The target is VapC, a ribonuclease from bacteria of the Terrabacteria group. The site on it is mostly helical, mixing hydrophobic patches with charged side chains, several of them arginines.

Target sequence: MTPPLLYLLDTNICIFTMNRRPEQVGRRMQEVTSAGHRLGISSVTLHELWYGVRRSGRPDQNAARLSAFVGTLDVFDFGKDAAEAAAQIRAALASSGSPIGPYDVLIAGHAQSLNARVVTNNLGEFAHVPGLRCEDWTREEGEG

Starting minibinder, 63 residues: MKKMSPYEKIQALLQELYDAGVISDKEYRFFLILLIQDDAFAEEEDEDSKFLTKEEMKEKEKQ

A model of the two together, with the target as the first chain:
């Protein structure tokens, strides 16, 4: 029996889930949950998602859809430990000339502070963060 | 005053079952995942209902 894992979803993975495309993202959510693992997002990601709702073409409908999505997982407040981890990552990436997006560095630090895996469709960006476990749920299992 | 869609009715029922202790937190989350992924209750996708990725939002803001 594998110990429970925590998966921290990035903003675009959440968006793919709510759009229901590509459908393998939803399948992975179902698989992870039925295997007893946890799904979560950072409050930083939550902020990005609500911004997108307020800028969308159907803000009221999409607010309801976002609220349902948030009910499927935990929201982790971005706190002191996450801030310290993100600062360390940001400094390291600056020194190596490999900066990543400002919200992505916060998510990476948050995931490290939680000992979580990041779920993203952009492994290349997060691959620069040493020791961070990442998965891309937009690909079928077994694809290179 | 907007009437509840079938999606919203099912969501409210799941919430009632959870609040009453009939289903566990794990069951509630799993059923809600199934609900949000169910094409039968989804509204038709169009450009107005689509959630934009971060990249798509940045492109929109350039305009």
């Amino acid at each position: 029996m594998t110990p429970p894992l925590l998966y921290l979803l990035d903003t675009n993975i959440c968006i793919f889930t709510m759009n229901r495309r590509p459908e393998q993202v939803g399948r992975r959510m179902q698989e992870v949950t039925s295997a007893g693992h946890r799904l979560g997002i950072s409050s930083v990601t939550l902020h990005e998602l609500w911004y997108g709702v307020r800028r969308s073409g159907r803000p009221d409908q999409n607010a309801a859809r976002l609220s349902a999505f948030v009910g499927t997982l935990d929201v982790f407040d971005f706190g002191k430990d996450a801030a310290e981890a993100a600062a360390q990552i940001r400094a390291a990436l600056a020194s190596s000339g490999s900066p990543i997006g400002p919200y992505d560095v916060l998510i990476a630090g948050h995931a490290q502070s939680l000992n979580a895996r990041v779920v993203t469709n952009n492994l290349g960006e997060f691959a620069h963060v040493p020791g961070l476990r990442c998965e891309d749920w937009t690909r079928e299992e077994g694809e290179g | 005053m907007k009437k509840m869609s079938p999606y919203e009715k099912i969501q409210a029922l799941l919430q009632e079952l959870y609040d009453a202790g009939v289903i566990s937190d794990k069951e509630y989350r799993f059923f809600l995942i199934l609900l949000i992924q169910d094409d039968a209750f989804a509204e038709e996708e169009d450009e107005d209902s689509k959630f934009l990725t971060k990249e798509e939002m940045k492109e929109k803001e350039k305009q």

The binder's first two helices lie against the target around Ala68. A short third helix leads into a loop that runs past target Gly57 and Arg58, and a fourth helix reaches target Asn12 and Tyr51. Each design makes a few replacements in the working design, meaning the best one so far. All structures and changes in binding here come from computation, not experiment.

## Design 1: Ile33Phe/Lys54Arg

Is Ile33Phe/Lys54Arg likely to make the binder stickier toward the target?

Result: No, binding is likely unchanged, so the starting design stays. In helix 2, Phe33 trades isoleucine's contact with target Thr33 for one with Gly26. In helix 4, Arg54 keeps lysine's salt bridge to target Asp104 and adds one to Glu48, yet the pair brings no net gain.

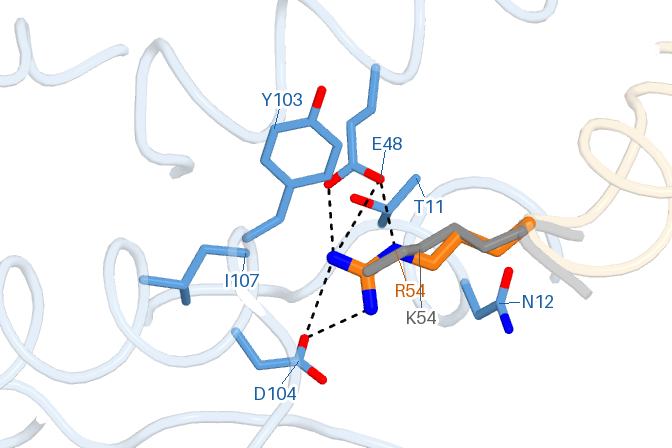
Lys54Arg, with the old side chain gray, the new one orange, and target residues including Glu48 and Asp104 blue. These views use one predicted model apiece and draw its polar contacts as dashes; some don't hold up in repeat predictions, and the text doesn't count them.

## Design 2: Leu32Tyr/Asp48Thr

Is the Leu32Tyr/Asp48Thr variant predicted to bind more strongly?

Result: No, it appears to bind more weakly. Binder Leu32 touches target Gly71 and Thr72, whereas tyrosine leans toward Ala68 and Phe69. In the loop, Thr48 preserves the backbone hydrogen bonds to target Gly57 and Arg58. Neighboring helix 2 contacts rearrange, so the larger ring may fit awkwardly.

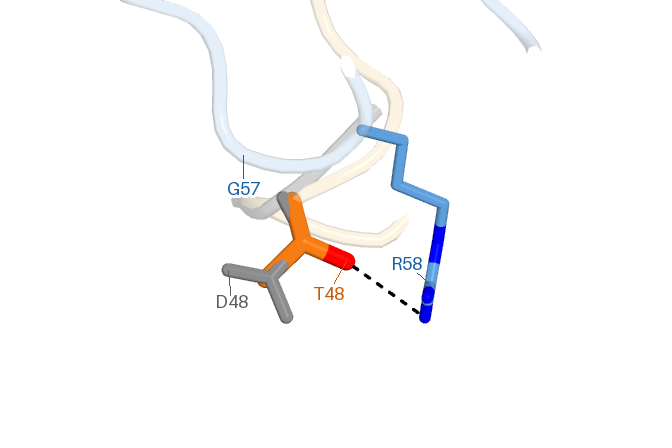
Asp48Thr beside target Gly57 and Arg58.

## Design 3: Ile33Thr/Lys54Glu

If Ile33Thr/Lys54Glu were built, would it beat the working design?

Result: Probably not; it is predicted to fall far short. No reliable bound structure emerges, so only the old contacts offer clues. Threonine presents less hydrophobic surface to target Met29, and glutamate would put a negative charge beside target Glu48 and Asp104.

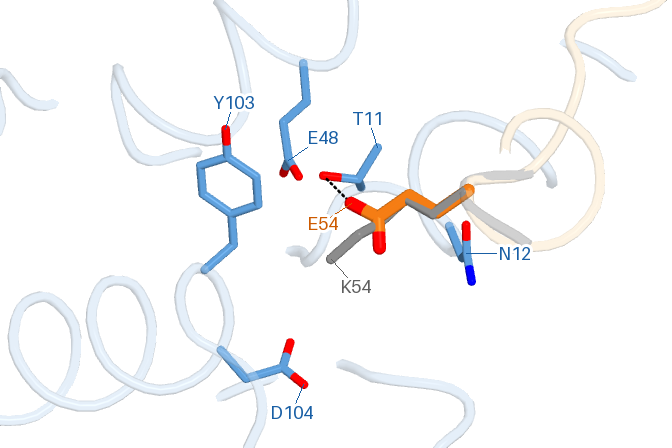
Lys54Glu with target Asn12, Glu48 and Asp104.

## Design 4: Arg29Gln/Glu61Asp

A colleague suspects that Arg29Gln/Glu61Asp binds more poorly than the working design. Is that so?

Result: Yes, predicted binding is weaker, and the binder's placement is uncertain. Neutral glutamine cannot reproduce the salt bridge from Arg29, in helix 2, to target Asp74. Aspartate shortens the helix 4 side chain that meets target Tyr51 and Arg55. This design alone cannot separate the two effects.

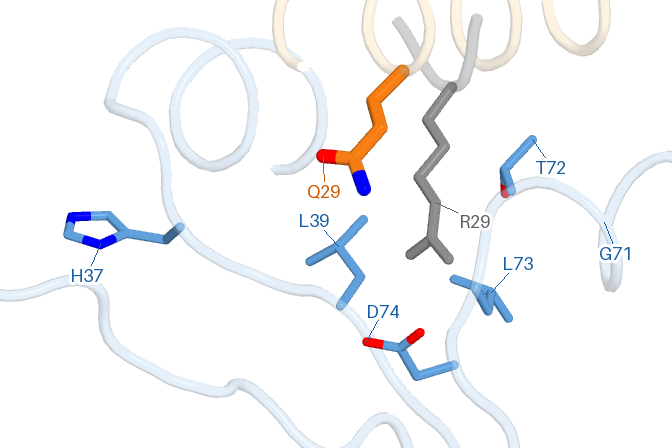
Arg29Gln with target Thr72, Leu73 and Asp74.

## Design 5: Asp39Tyr/Glu43Tyr

Is Asp39Tyr/Glu43Tyr likely to make the binder stickier?

Result: No, likely less sticky. In helix 3, Asp39 pairs with target Arg20, while Glu43 has no regular partner. Neither tyrosine settles against the target, so the binder seems to give up a salt bridge and useful negative charge for little return.

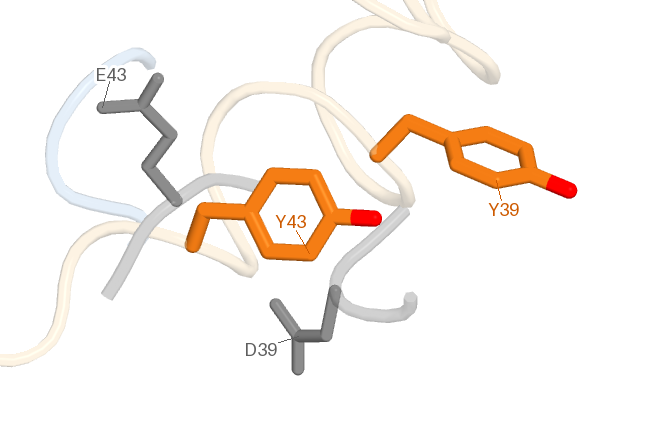
Asp39Tyr/Glu43Tyr, with the old binder overlaid on the new pose and no target residue near enough to draw.

## Design 6: Arg29Val/Ile36Gln

Is Arg29Val/Ile36Gln predicted to strengthen binding?

Result: No, it appears to bind far more weakly. The complex cannot be modelled with confidence, but both replacements plausibly undermine helix 2. Valine has no charge to offer target Asp74, and polar glutamine replaces an isoleucine that rests on hydrophobic target Ala68 and Phe69.

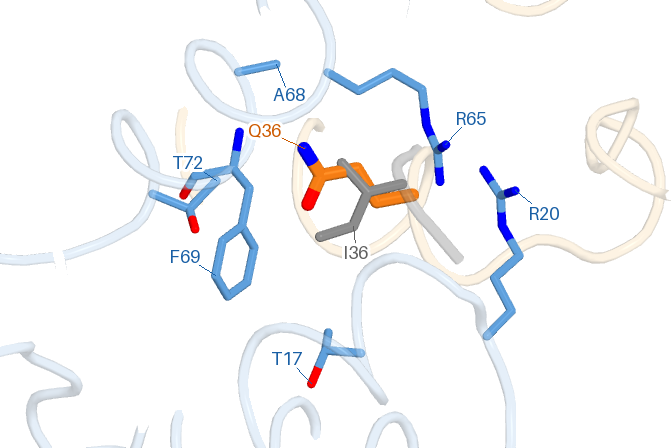
Ile36Gln with target Ala68 and Phe69.

## Design 7: Arg29Glu/Lys50Glu/Phe51Asp

Would a binder carrying Arg29Glu/Lys50Glu/Phe51Asp outdo the working design?

Result: Probably not; it is expected to fall well short, and no dependable pose is found. Glu29 would face the like charge of target Asp74. In the binder's loop, Lys50 only grazes the target, but Phe51 nestles among target Ile15, Met18, Val53 and Arg65, packing that a small, charged aspartate is unlikely to replace.

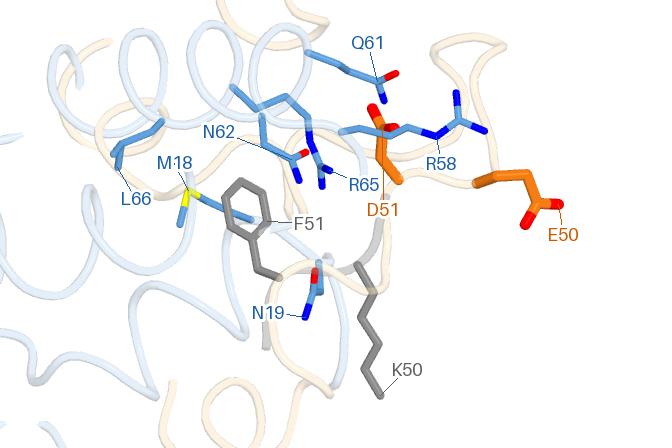
Lys50Glu/Phe51Asp overlaid on the earlier pose, near target Met18, Asn19, Asn62 and Arg65.

## Design 8: Tyr7Phe/Ile33Phe

Is my colleague right that Tyr7Phe/Ile33Phe weakens binding?

Result: No, it is predicted to bind far more strongly, and it becomes the working design. In helix 1, Phe7 keeps tyrosine's contact with target Ala68 and adds Arg65. Phe33 lies against target Gly26, Met29 and Gln30, leaving Thr33 and Thr72.

Shedding the hydroxyl may let the ring at position 7 pack more comfortably. Ile33Phe brings no gain alongside Lys54Arg in design 1, which hints at a role for Phe7, but neither replacement is tested alone.

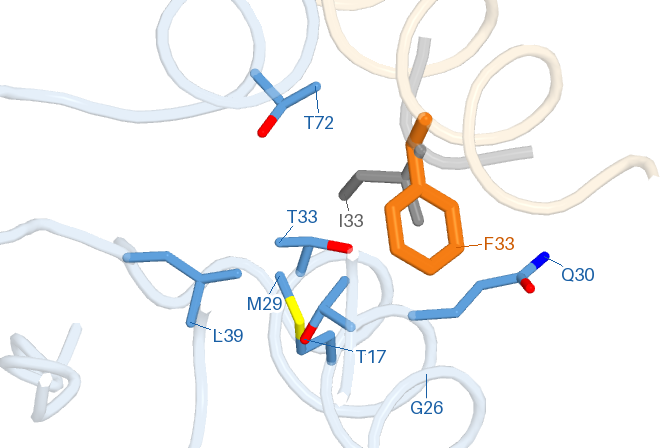
Ile33Phe with target Gly26, Met29 and Gln30.

## Design 9: Glu45Ile/Lys54Arg

Should we expect a stickier binder from Glu45Ile/Lys54Arg?

Result: No, binding is likely unchanged, and neither replacement is kept. Loop residue 45 exchanges its salt bridge to target Arg20 for packing against Asn19, Arg20 and Arg65, perhaps an even trade. Arg54 pairs with target Glu48 and Asp104, as lysine already does in the working design.

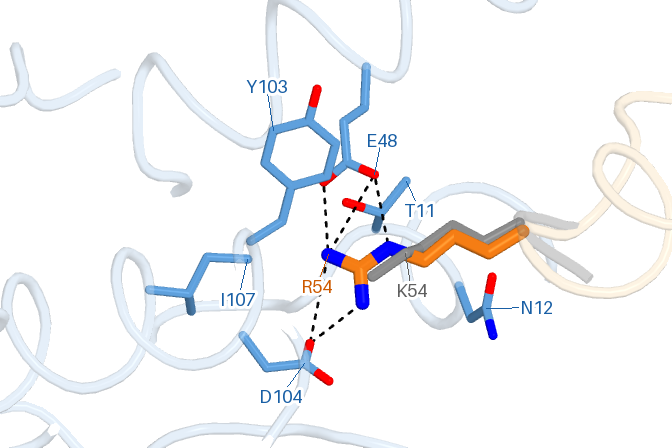
Lys54Arg with target Asn12, Glu48 and Asp104.

## Design 10: Glu55Pro/Glu61Ala

Is the Glu55Pro/Glu61Ala variant predicted to bind more tightly?

Result: No, it appears weaker. Helix 4 loses the hydrogen bonds from Glu55 to target Asn12 and from Glu61 to target Tyr51, and binder Lys60 lets go of the target's Arg55 backbone. Both new side chains lack polar groups, which probably loosens this end of the interface.

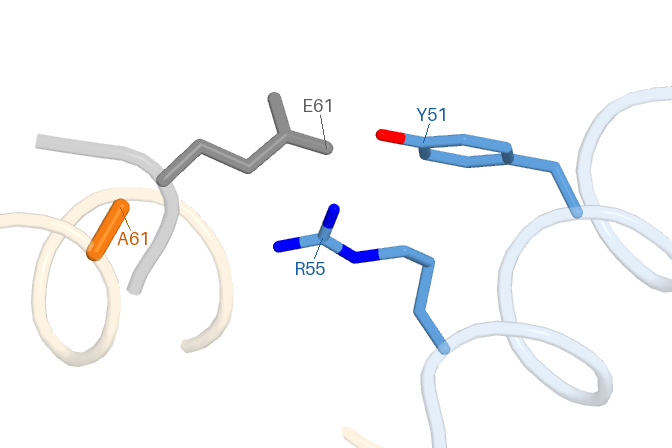
Glu61Ala with target Tyr51 and Arg55.

## Design 11: Asp48Glu/Ser49Thr

If Asp48Glu/Ser49Thr were made, would it beat the working design?

Result: Probably not; they are predicted to be even, so the working design stands. Binder residue 48 hydrogen-bonds to target Gly57 and Arg58 through its backbone, which may explain why a longer side chain is tolerated. Thr49 engages target Arg58 and Asn62 more than serine does, without evident benefit.

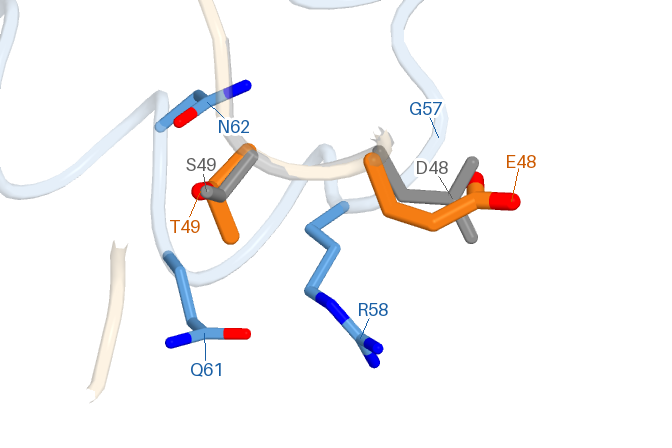
Asp48Glu/Ser49Thr with target Gly57, Arg58, Gln61 and Asn62.

## Design 12: Lys54Met/Glu55Leu

Does Lys54Met/Glu55Leu bind more poorly, as my colleague thinks?

Result: Yes, the prediction agrees. Methionine preserves lysine's packing against target Thr11 and Glu48 but cannot form its salt bridges, and leucine drops the hydrogen bond from Glu55 to target Asn12. Shape alone seems insufficient on this polar patch.

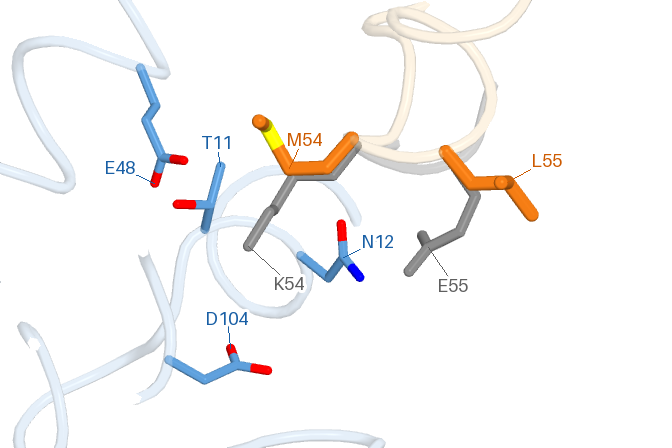
Lys54Met/Glu55Leu with target Thr11, Asn12, Glu48 and Asp104.

## Design 13: Ile36Val/Lys54Arg

Is Ile36Val/Lys54Arg likely to add stickiness?

Result: No, binding likely stays the same, and the pair is set aside. Valine still reaches target Ala68 and Phe69, and arginine maintains the salt bridges to target Glu48 and Asp104. Each conserves the chemistry of the residue it replaces.

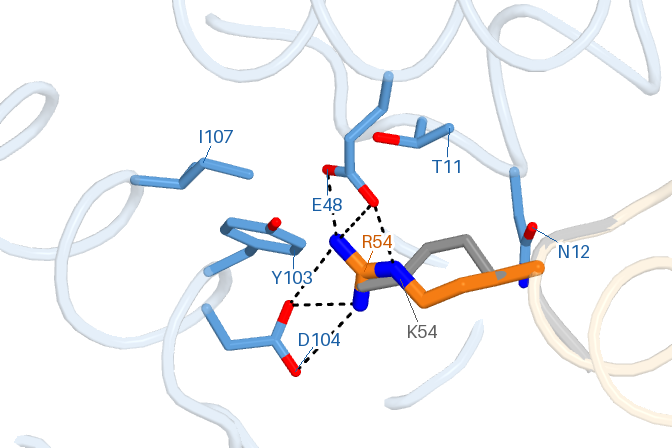
Lys54Arg among target Thr11, Glu48, Tyr103 and Asp104.

## Design 14: Gln11Glu/Ala42Glu

Is stronger binding predicted for Gln11Glu/Ala42Glu?

Result: No, it appears much weaker. In helix 1, Gln11 hydrogen-bonds to the backbone of target Ala64, probably as a donor, a role glutamate cannot fill. Binder Ala42 only brushes target Arg20, and neither glutamate finds a lasting partner. The binder shifts, pulling Phe7 off target Arg65 and Ala68.

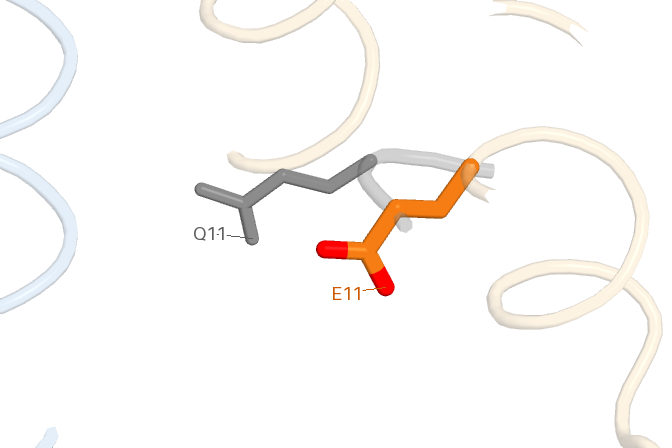
Gln11Glu, with the old binder overlaid on the new pose and no target residue within drawing range.

## Design 15: Ile36Trp/Asp39Tyr/Lys50Leu

Once built, would Ile36Trp/Asp39Tyr/Lys50Leu outperform the working design?

Result: Probably not; it is predicted to trail far behind. Trp36 loses isoleucine's hold on target Ala68 and Phe69, and Tyr39 forfeits the salt bridge to target Arg20. Leu50 does meet target Asn19 and Arg21, but the binder moves and Phe7 is dislodged. Tryptophan may simply be too bulky here.

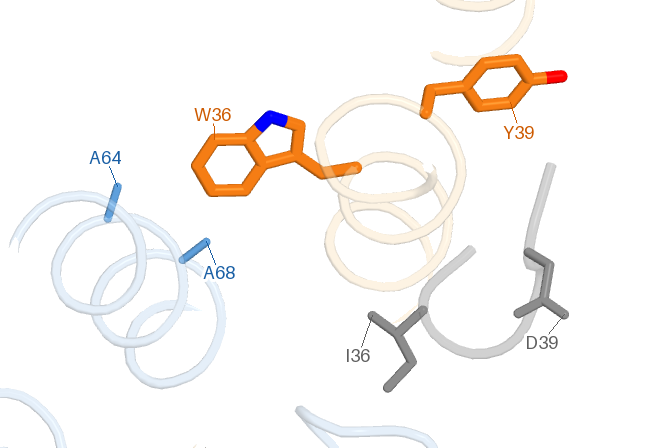
Ile36Trp/Asp39Tyr near target Ala64 and Ala68, with the old binder overlaid on the new pose.

## Design 16: Phe7Tyr/Arg29Ala

My colleague expects Phe7Tyr/Arg29Ala to bind more poorly. Does it?

Result: Yes, computed binding is far weaker, with no trustworthy pose. This design restores the hydroxyl near target Ala68 and removes the charge that pairs with target Asp74. Either could hurt, given the earlier designs at these positions.

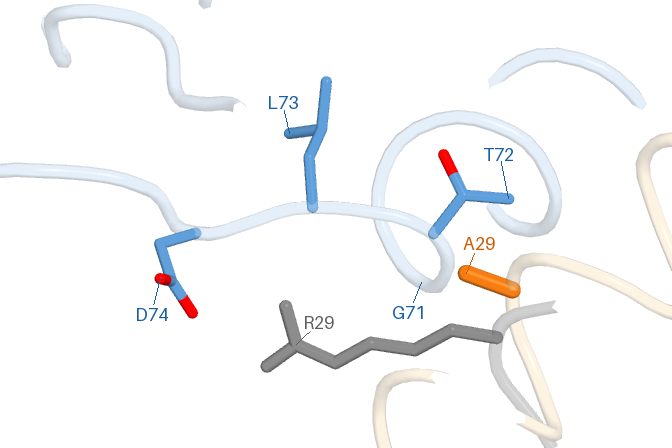
Arg29Ala overlaid on the earlier pose, beside target Thr72, Leu73 and Asp74.

## Design 17: Met57Gln/Glu61Asp

Is Met57Gln/Glu61Asp likely to make the binder stickier?

Result: Yes, likely stickier, and both replacements join the working design. In helix 4, Gln57 stays against target Tyr51 but gives up methionine's contact with Arg55. Asp61 keeps the hydrogen bond to target Tyr51 and forms a salt bridge with Arg55, which Glu61 makes at the start but lacks in design 8.

That pairing may account for the gain. Since Glu61Asp is acceptable here, Arg29Gln looks the likelier cause of the setback in design 4.

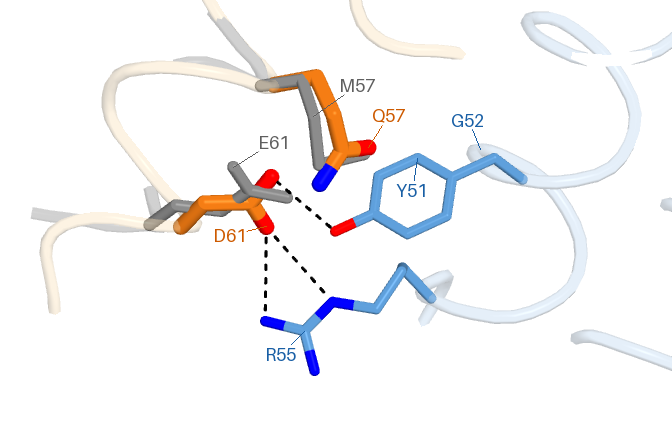
Met57Gln/Glu61Asp with target Tyr51, Gly52 and Arg55.

## Design 18: Gln11Phe/Asp19Lys/Asp48Lys

Is the Gln11Phe/Asp19Lys/Asp48Lys variant predicted to bind more strongly?

Result: Yes, it appears stronger, and all three replacements are kept. Phe11 swaps the hydrogen bond to target Ala64 for packing against Ser67 and Ala68, plausibly extending helix 1's hydrophobic face. Binder residue 19 has no stable target contact before or after. Lys48 retains the loop's backbone bonds despite the nearby positive charge of target Arg58, and binder Glu45 gains a salt bridge to target Arg65. No single replacement can take the credit.

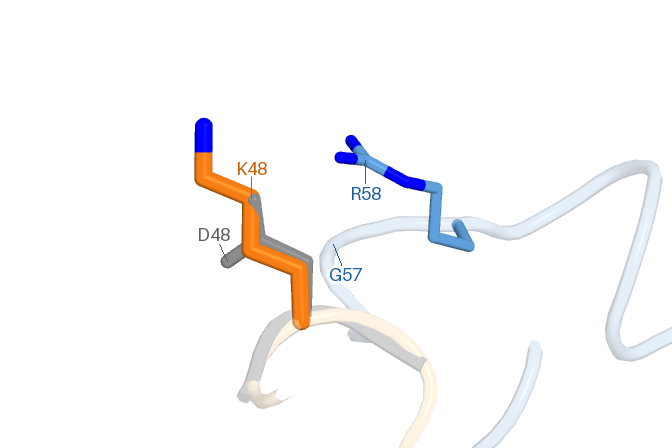
Asp48Lys beside target Gly57 and Arg58.

## What VapC wants from a binder

The best design overall is design 18, which carries Tyr7Phe/Gln11Phe/Asp19Lys/Ile33Phe/Asp48Lys/Met57Gln/Glu61Asp. Its interface is modelled with confidence, and it is predicted to bind far better than the start.

Final sequence: MKKMSPFEKIFALLQELYKAGVISDKEYRFFLFLLIQDDAFAEEEDEKSKFLTKEEQKEKDKQ

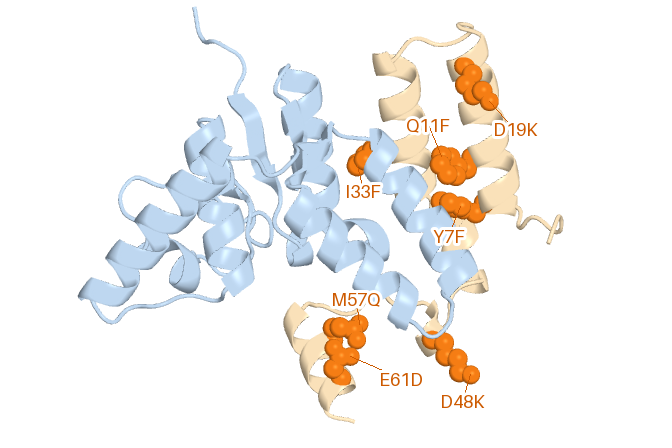
The final complex, with the target pale blue, the binder pale orange and side chains that differ from the start as orange spheres.

Because replacements always come in groups, lessons about single positions are inferences. The predictions favor a hydrophobic face on the first two helices: phenylalanines at binder positions 7 and 11 around target Ala68, phenylalanine at 33 against target Met29, and a compact isoleucine or valine at 36. Beside this face, they favor Arg29 opposite target Asp74, since every design that replaces it fares worse.

In the binder's loop, they favor keeping Phe51 against target Ile15 and Met18, while position 48 bonds through its backbone and accepts either charge. Helix 4 does best with polar partners: lysine or arginine at 54 for target Asp104, Glu55 for target Asn12, and Gln57 with Asp61 for target Tyr51 and Arg55.

The predictions argue against polar or very bulky residues at binder position 36, acids at 11, 51 or 54, tyrosine at 39, and nonpolar replacements that strip helix 4 of its hydrogen bonds and salt bridges.